Substitutions in a minibinder designed against Ehrlichia canis YbeY

The target was the endoribonuclease YbeY from Ehrlichia canis.

Target sequence: MIEINVYYKKWYNVIRKPKSFVKNIINTSLIDLNIYEYKPIISIVLANNKLLQQLNYEYRKKNKPTNVLSFPYNKLDKNCYLGEIFISLDVLMNESVDLNIPIEHHTSHMLIHGLLHILDYDHEEPLDQYIMESIEIKLLDKLGIKNPYVSRET

Starting binder sequence: MTKEEILERIKGKYSPEILKKFDEALDYLFDKEEGGSSEEIREFAEYTESPVIAAIFLKRAIKEKNLSPEAKKVIKELVKLIRMDIAKKN

A model of the two together, with the target as the first chain:
């Protein structure tokens, strides 16, 4: 079950039908990852800079806004509660302009990135980053979105 | 459910290399001196058919259980193998 809270109403001005948009991205990803049948529980909050800045300070000790924060559930749970994802409209809009990509594509990528974090993927080591990015690229391809990492090297 | 039953259940889901590492990891997870619990392991068996869910379970087990450094190393290696296989998926 995907629970979506449009905390910041300006999301409706940027993405038409934002709840349906988010459901499509997440459900397509869950199906491709073969976990949809486990009825995972995911909470998604479409938010603003202020909320993500508060959360980033409280949980990461960084007093600045960020694009996505993910809070994976750390307890083993037969109901498959995965966790919660927060996304800042303001940061995503600025990044979309800077990267010259459609806001819908950038939002889709950030949703998938947050999903992998609540699935306990990380990018601490180069191999972990490669694995995570490879899955992101494949999921985005299923959505008709081109590889966002083509012009990036680290 | 026994370790052997889990391994038989997943035999067609994973490569021989991953199954071998699974065997090693399950020895640690069923070992009560390593903090293993038969109840948690029975619940894990329900999720082993999905590589994605199995990897989540294994990572959460590292966080929740009082496992030795060697047990954690084996389980972390298994998670990487599973996740590499997911990433390569065709």
């Amino acid at each position: 079950m995907i629970e979506i809270n449009v905390y910041y109403k300006k999301w409706y001005n940027v993405i038409r039908k934002p709840k349906s948009f988010v459901k499509n991205i997440i459900n397509t990803s869950l199906i491709d990852l073969n976990i949809y049948e486990y009825k995972p529980i995911i909470s998604i909050v479409l938010a603003n800079n202020k909320l993500l800045q508060q959360l980033n300070y409280e949980y990461r000790k960084k007093n600045k806004p960020t694009n996505v924060l993910s809070f994976p559930y750390n307890k083993l749970d037969k109901n498959c509660y995965l966790g919660e994802i927060f996304i800042s409209l303001d940061v995503l809009m600025n990044e979309s302009v800077d990267l010259n990509i459609p806001i819908e594509h950038h939002t889709s990528h950030m949703l998938i990135h947050g999903l992998l974090h609540i699935l306990d993927y990380d990018h601490e080591e180069p191999l972990d980053q490669y694995i995570m990015e490879s899955i992101e690229i494949k999921l985005l391809d299923k959505l008709g979105i081109k590889n966002p990492y083509v012009s990036r090297e680290t | 459910m026994t370790k052997e039953e889990i391994l038989e259940r997943i035999k067609g889901k994973y490569s021989p290399e991953i199954l071998k590492k699974f065997d090693e990891a399950l020895d640690y997870l069923f070992d009560k001196e390593e903090g293993g619990s038969s109840e948690e392991i029975r619940e894990f068996a329900e999720y082993t058919e999905s590589p994605v869910i199995a990897a989540i379970f294994l990572k959460r087990a590292i966080k929740e259980k009082n496992l030795s450094p060697e047990a954690k190393k084996v389980i972390k290696e298994l998670v990487k193998l599973i996740r590499m296989d997911i990433a390569k998926k065709n």

All structures and effects were computed rather than measured, with each effect obtained by comparing predicted interfaces.

The first candidate, Y47K/I53F/R83W, was predicted to reduce affinity for the target greatly. In the starting binder, Y47 and I53 both lay against target Y38, I53 also touched target I35, and R83 hydrogen-bonded to the backbone of target L119 and D120. Tryptophan probably could not reproduce those bonds, but the candidate had no reliable pose and the three effects were inseparable.

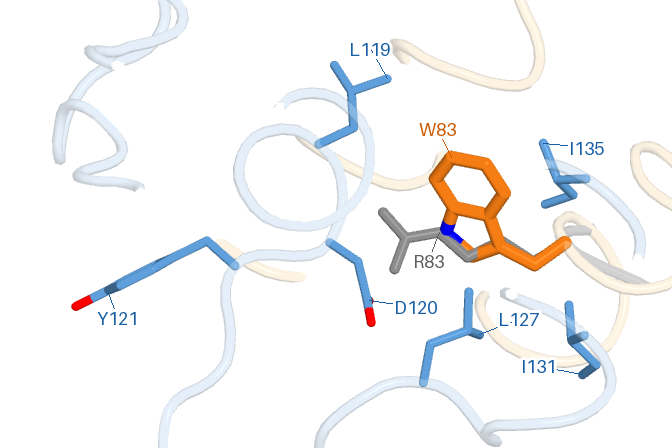
R83W is shown with the old side chain in gray, the new one in orange, and target residues including L119, D120 and Y121 in blue. These views use one predicted model apiece and draw its polar contacts as dashes; some don't hold up in repeat predictions, and the text doesn't count them.

The E40D/F57D/K80L candidate was assessed next, and its predicted binding was weaker than that of the parent sequence, the best design up to that point. Binder F57 had rested on target L76 and binder K80 had formed salt bridges with target E125 and D128, while binder E40 had no stable partner. The complex could not be modelled confidently, but placing a charge beside a leucine and removing the salt bridges were both plausible costs.

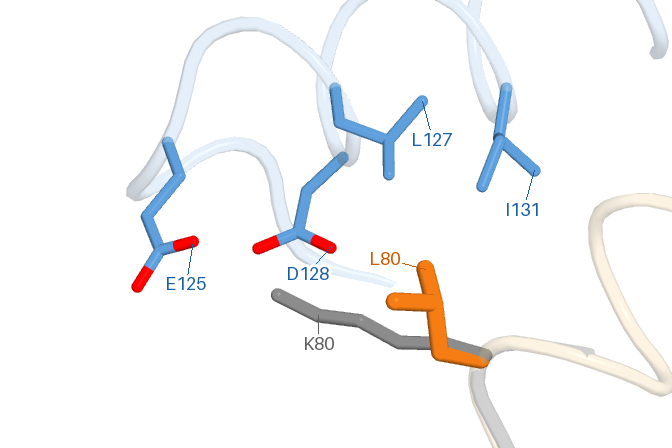
K80L is overlaid on the parent pose near target E125, L127 and D128.

For E46K/K80E/R83E, the prediction amounted to a large setback. Binder E46 had only grazed target Y38, whereas binder K80 and R83 had faced an acidic stretch containing target D120, E125 and D128. Glutamates there may have been repelled, although no dependable structure emerged to show this.

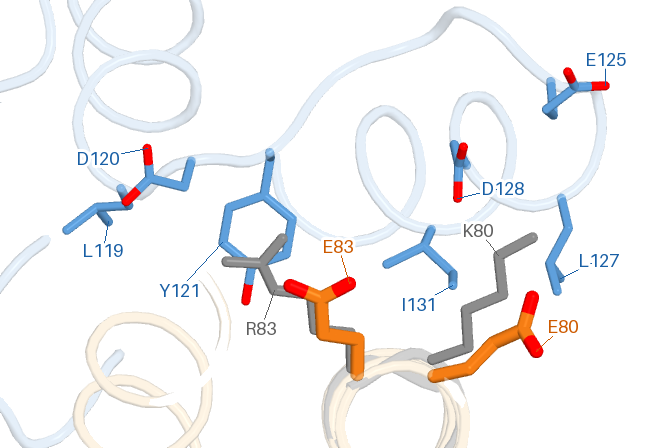
R83E and K80E are shown with target D120, Y121, E125 and D128.

For the R60V candidate, predicted affinity fell sharply relative to the parent sequence. Binder R60 had hydrogen-bonded to the backbone of target Y73 and L82, lain against target Y73 and N74, and paired with target D120. The candidate could not be placed with confidence, probably because the short, nonpolar valine offered neither the reach nor the polar groups for this network.

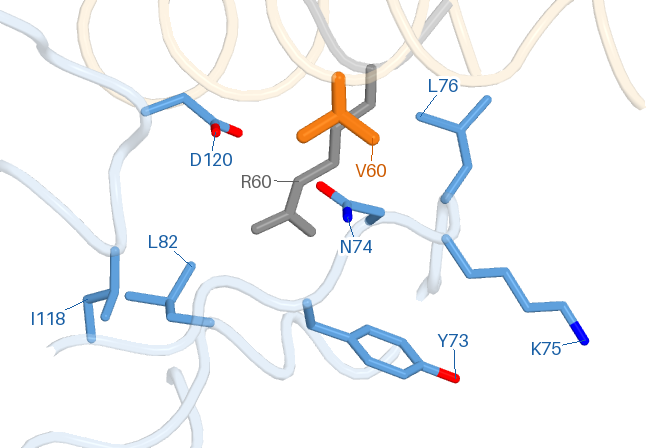
R60V is overlaid on the parent pose among target Y73, N74, L82 and D120.

K59I/M84G was judged likely to be highly detrimental to binding. In the parent sequence, K59 formed a salt bridge with target D122, and M84 covered target L127 and I131. Isoleucine removed the charge, while glycine removed a nonpolar side chain and may have loosened the helix. The resulting pose was uncertain, and either substitution could have been responsible.

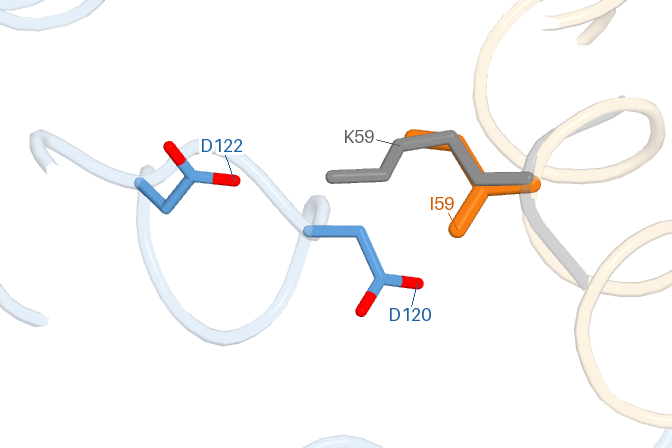
K59I is overlaid on the parent pose beside target D120 and D122.

For the I53L candidate, binding was expected to be stronger than that of the parent sequence. Leucine kept the contacts with target I35 and Y38 and also reached target L76, while binder R60 gained packing against target K75 and L82. Moving the side-chain branch one carbon outward apparently suited this hydrophobic patch. I53L was carried forward.

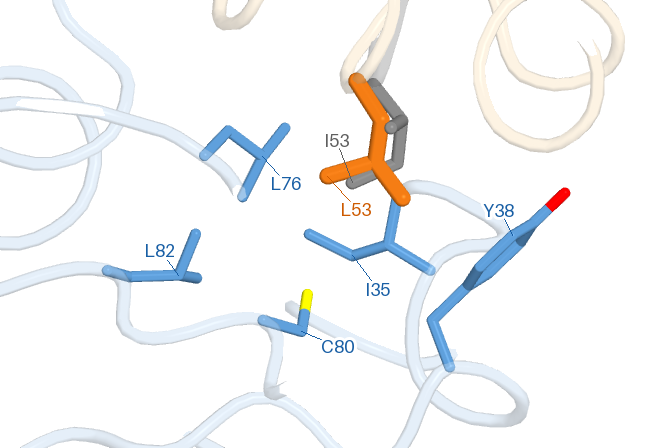
I53L is shown with target I35, Y38 and L76.

The F57L substitution enhanced predicted affinity for the target. Both side chains touched target L76, so the local contact alone did not explain the gain. The smaller leucine may have let the neighbouring helix approach, since binder E40 gained a hydrogen bond to the backbone of target L76 and binder F44 met target L76 and D77. This candidate became the parent sequence.

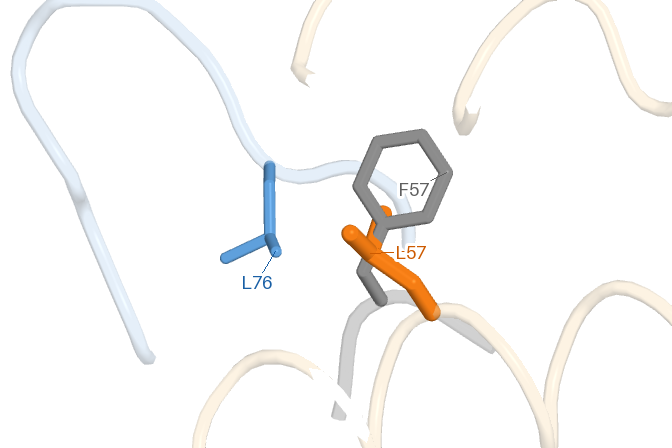
F57L is shown beside target L76.

When R60M/R83Y/M84R was assessed, its computed binding was far weaker than that of the parent sequence. It replaced two binder arginines that had donated hydrogen bonds to the target backbone, and put a charge where binder M84 had met the nonpolar target L127 and I131. Any of these could have contributed, and no trustworthy pose was obtained.

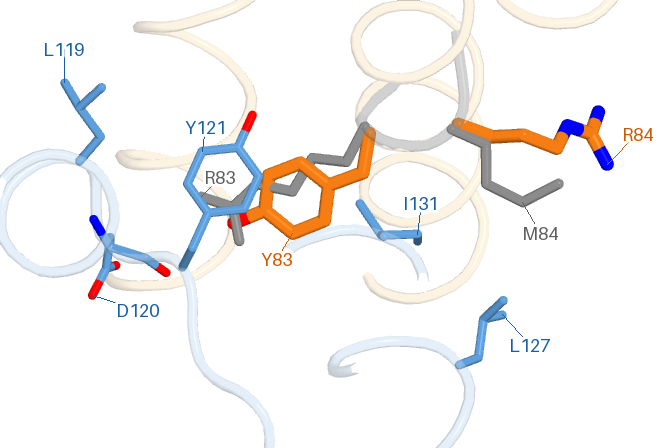
R83Y and M84R are overlaid on the parent pose near target D120, Y121, L127 and I131.

The predicted result for R60E was a setback. Binder R60 had bonded to the backbone of target Y73 and lain along target N74 and K75, whereas glutamate made no persistent contact and the binder adopted a different pose. A carboxylate cannot donate that bond, which was a likely cause. The contacts did not explain why the penalty was milder than for valine.

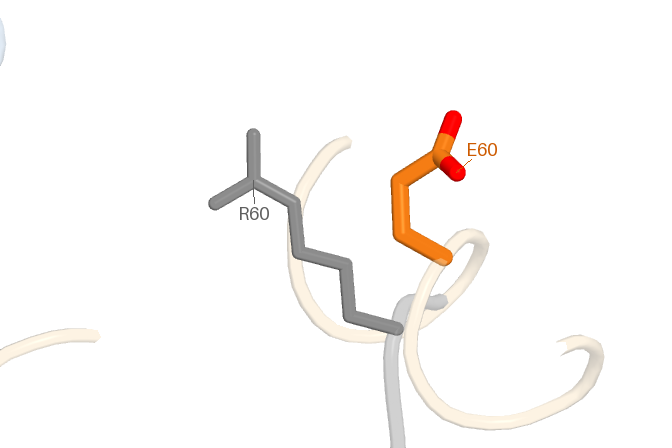
R60E is shown with the parent binder overlaid on the candidate's pose, with no target residue close enough to be drawn.

For the R83E/M84E candidate, modelled affinity dropped far below that of the parent sequence. Binder E83 still touched target Y121 but lacked the bonds to the backbone of target L119 and D120, and binder E84 only brushed target L127 and I131. The pose shifted, and contacts from binder E40 and F44 to target L76 were lost. Two carboxylates appeared poorly matched to this surface of carbonyls and nonpolar side chains.

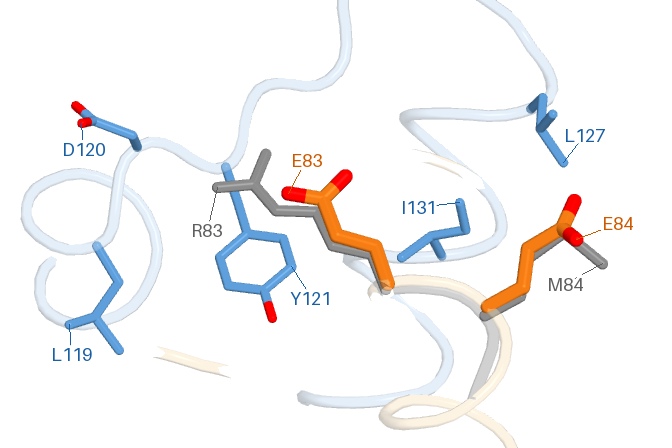
R83E and M84E are shown with target L119, D120, Y121, L127 and I131.

I56T/K80R was predicted to be beneficial for binding. Binder T56 gave up the isoleucine's contact with target L76, but stayed against target L119 and added a hydrogen bond to its backbone. Binder R80 formed salt bridges with target E125 and D128, as lysine had, and also lay against target L127. Either the new hydroxyl or the longer basic side chain could have helped, and both substitutions were carried forward.

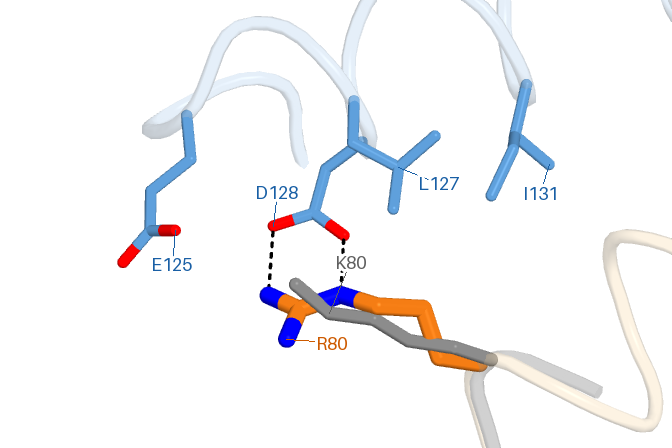
K80R is shown with target E125, L127 and D128.

For L53T/R60F/R80Y, binding was expected to be much weaker than that of the parent sequence. Threonine offered less nonpolar surface to target I35, Y38, L76 and C80. The aromatic residues could not replace the salt bridges of binder R60 and R80, nor could phenylalanine bond to the backbone of target Y73, K75, L82 and I118. These explanations remained inferences, as the candidate had no well-defined pose.

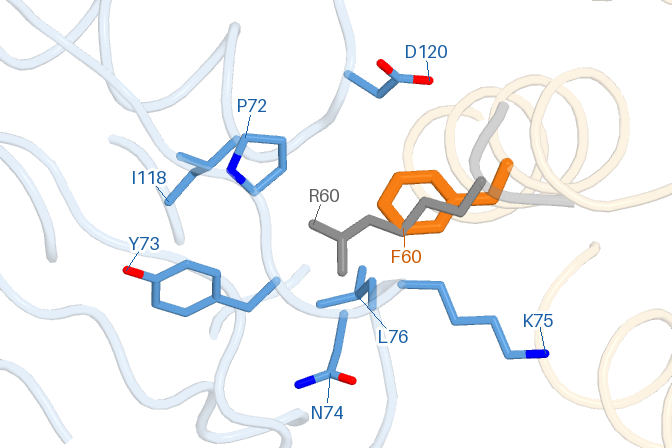
R60F is shown among target Y73, K75, I118 and D120.

The Y47N substitution reduced predicted affinity for the target. Binder Y47 had contacted target Y38, L76, D77 and C80 and hydrogen-bonded to the backbone of the last two. Asparagine scarcely reached target Y38, and binder L53 lost its contact with target L76. The position seemed to need the length and ring surface of tyrosine, which a small polar group could not supply.

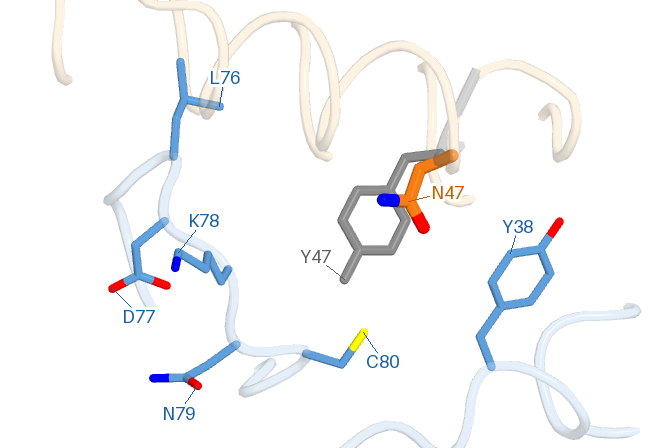
Y47N is shown with target Y38, L76, D77 and C80.

The G36L/L57F/R80K candidate was assessed next, and its modelled binding was stronger than that of the parent sequence. Binder position 36, in a loop, had no lasting target contact before or after. Binder F57 remained on target L76, and binder K80 kept the contacts with target E125 and L127 but not the salt bridge to target D128. Elsewhere, binder T56 gained packing against target L76, as did binder R60 against target N74 and L82. The contacts at the substituted sites did not explain the gain, particularly as F57L alone had been favorable earlier. All three substitutions were carried forward.

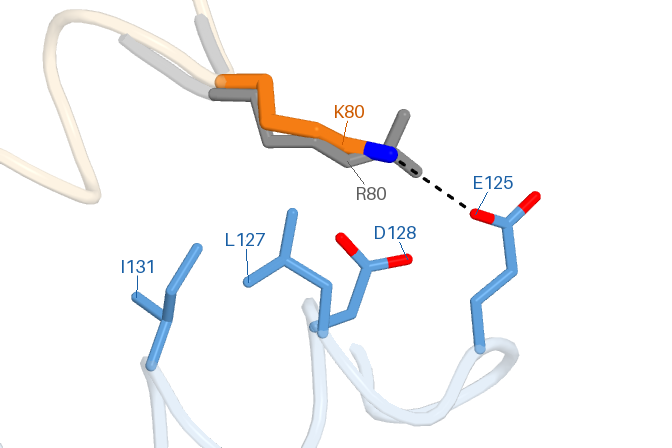
R80K is shown with target E125, L127 and D128.

For E43A/R83K, the computed outcome was a setback. Alanine removed the salt bridge between binder E43 and target K75. Binder K83 still lay against target Y121 and I131 and bonded to the backbone of target D120, but no longer to that of target L119. Positive charge alone may not have replaced the branched head of arginine, although the lost salt bridge could also have accounted for the result.

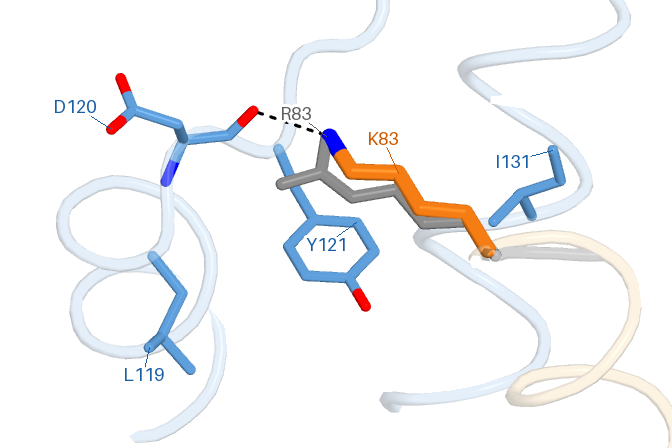
R83K is shown with target L119, D120, Y121 and I131.

For the S50M/R60L/R83M candidate, predicted affinity fell steeply relative to the parent sequence. Binder S50, a small loop residue, had sat against target Y38, where methionine may have been too bulky. Nonpolar replacements for binder R60 and R83 could not maintain either set of hydrogen bonds to the target backbone. No convincing complex was found, and the individual effects were unresolved.

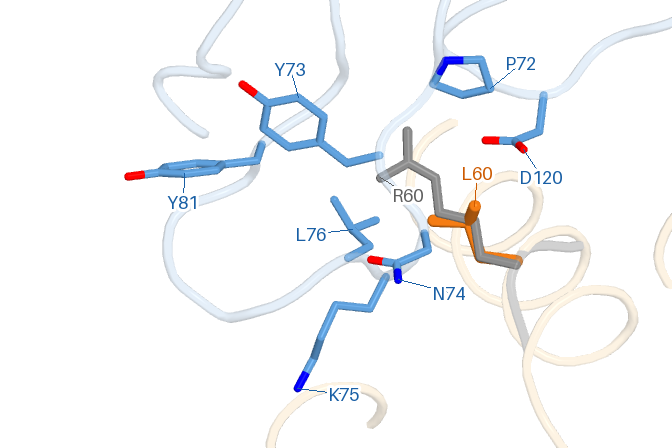
R60L is overlaid on the parent pose among target Y73, K75, Y81 and D120.

K21Y/R83D/K88E was predicted to be detrimental to binding. Binder position 21 made no stable contact with either side chain, and binder E88 only skimmed target Y130 and K138, where lysine had had no steady partner. Binder D83 hydrogen-bonded to target Y121 but lost the bonds to the backbone of target L119 and D120, while binder Y47 lost its contacts with target L76 and D77. The change at position 83 was a plausible cause, but was not tested alone.

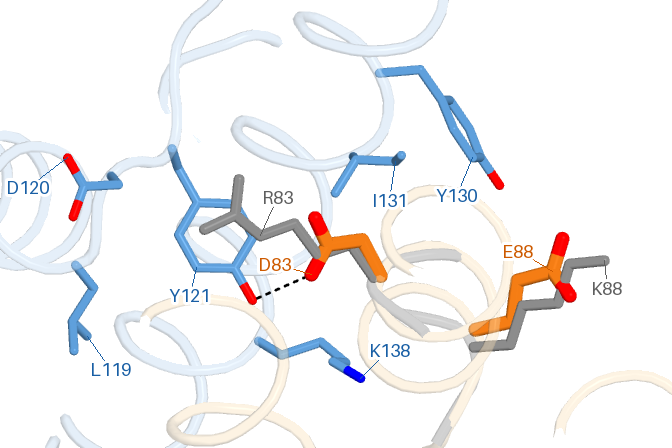
R83D and K88E are shown with target L119, D120, Y121, Y130 and K138.

The best design overall was the candidate produced by G36L/L57F/R80K, with this sequence: MTKEEILERIKGKYSPEILKKFDEALDYLFDKEEGLSSEEIREFAEYTESPVLAATFLKRAIKEKNLSPEAKKVIKELVKLIRMDIAKKN

Because binder positions 57 and 80 had returned to their original residues, it differed from the starting sequence only by G36L/I53L/I56T. Its predicted binding was far better than that of the starting binder, and its interface was modelled with confidence.

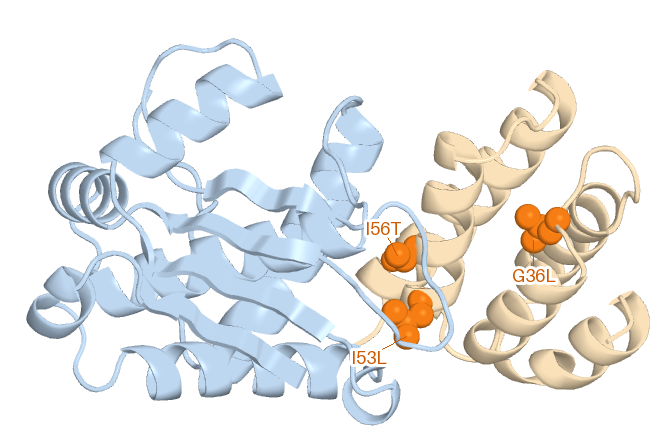
The final complex is shown with the target in pale blue, the binder in pale orange, and the side chains that differ from the start as orange spheres.

Taken together, the predictions favored a binder that combined hydrogen bonds to the target backbone with well-fitted nonpolar packing. Arginine was preferred at binder position 60, where it finally bonded to the backbone of target Y73, K75, Y81, L82 and I118 and paired with target D120. Single substitutions also supported tyrosine at binder position 47 and leucine at 53, both against target Y38, L76 and C80. Arginine appeared preferable at binder position 83, facing the backbone of target L119 and D120, since every candidate that replaced it fared worse, though each carried other substitutions too.

Around these positions, the favored designs had leucine or phenylalanine at binder position 57, against target L76. Evidence from combined substitutions was consistent with binder T56 against target L119, binder M84 on target L127 and I131, binder K59 opposite target D122, and lysine or arginine at binder position 80 near target E125. The predictions disfavored replacing binder R60 or shortening binder Y47 to asparagine, and also disfavored combinations that removed binder R83, placed acidic residues at binder positions 57 or 80, or put glycine or a charge at binder position 84.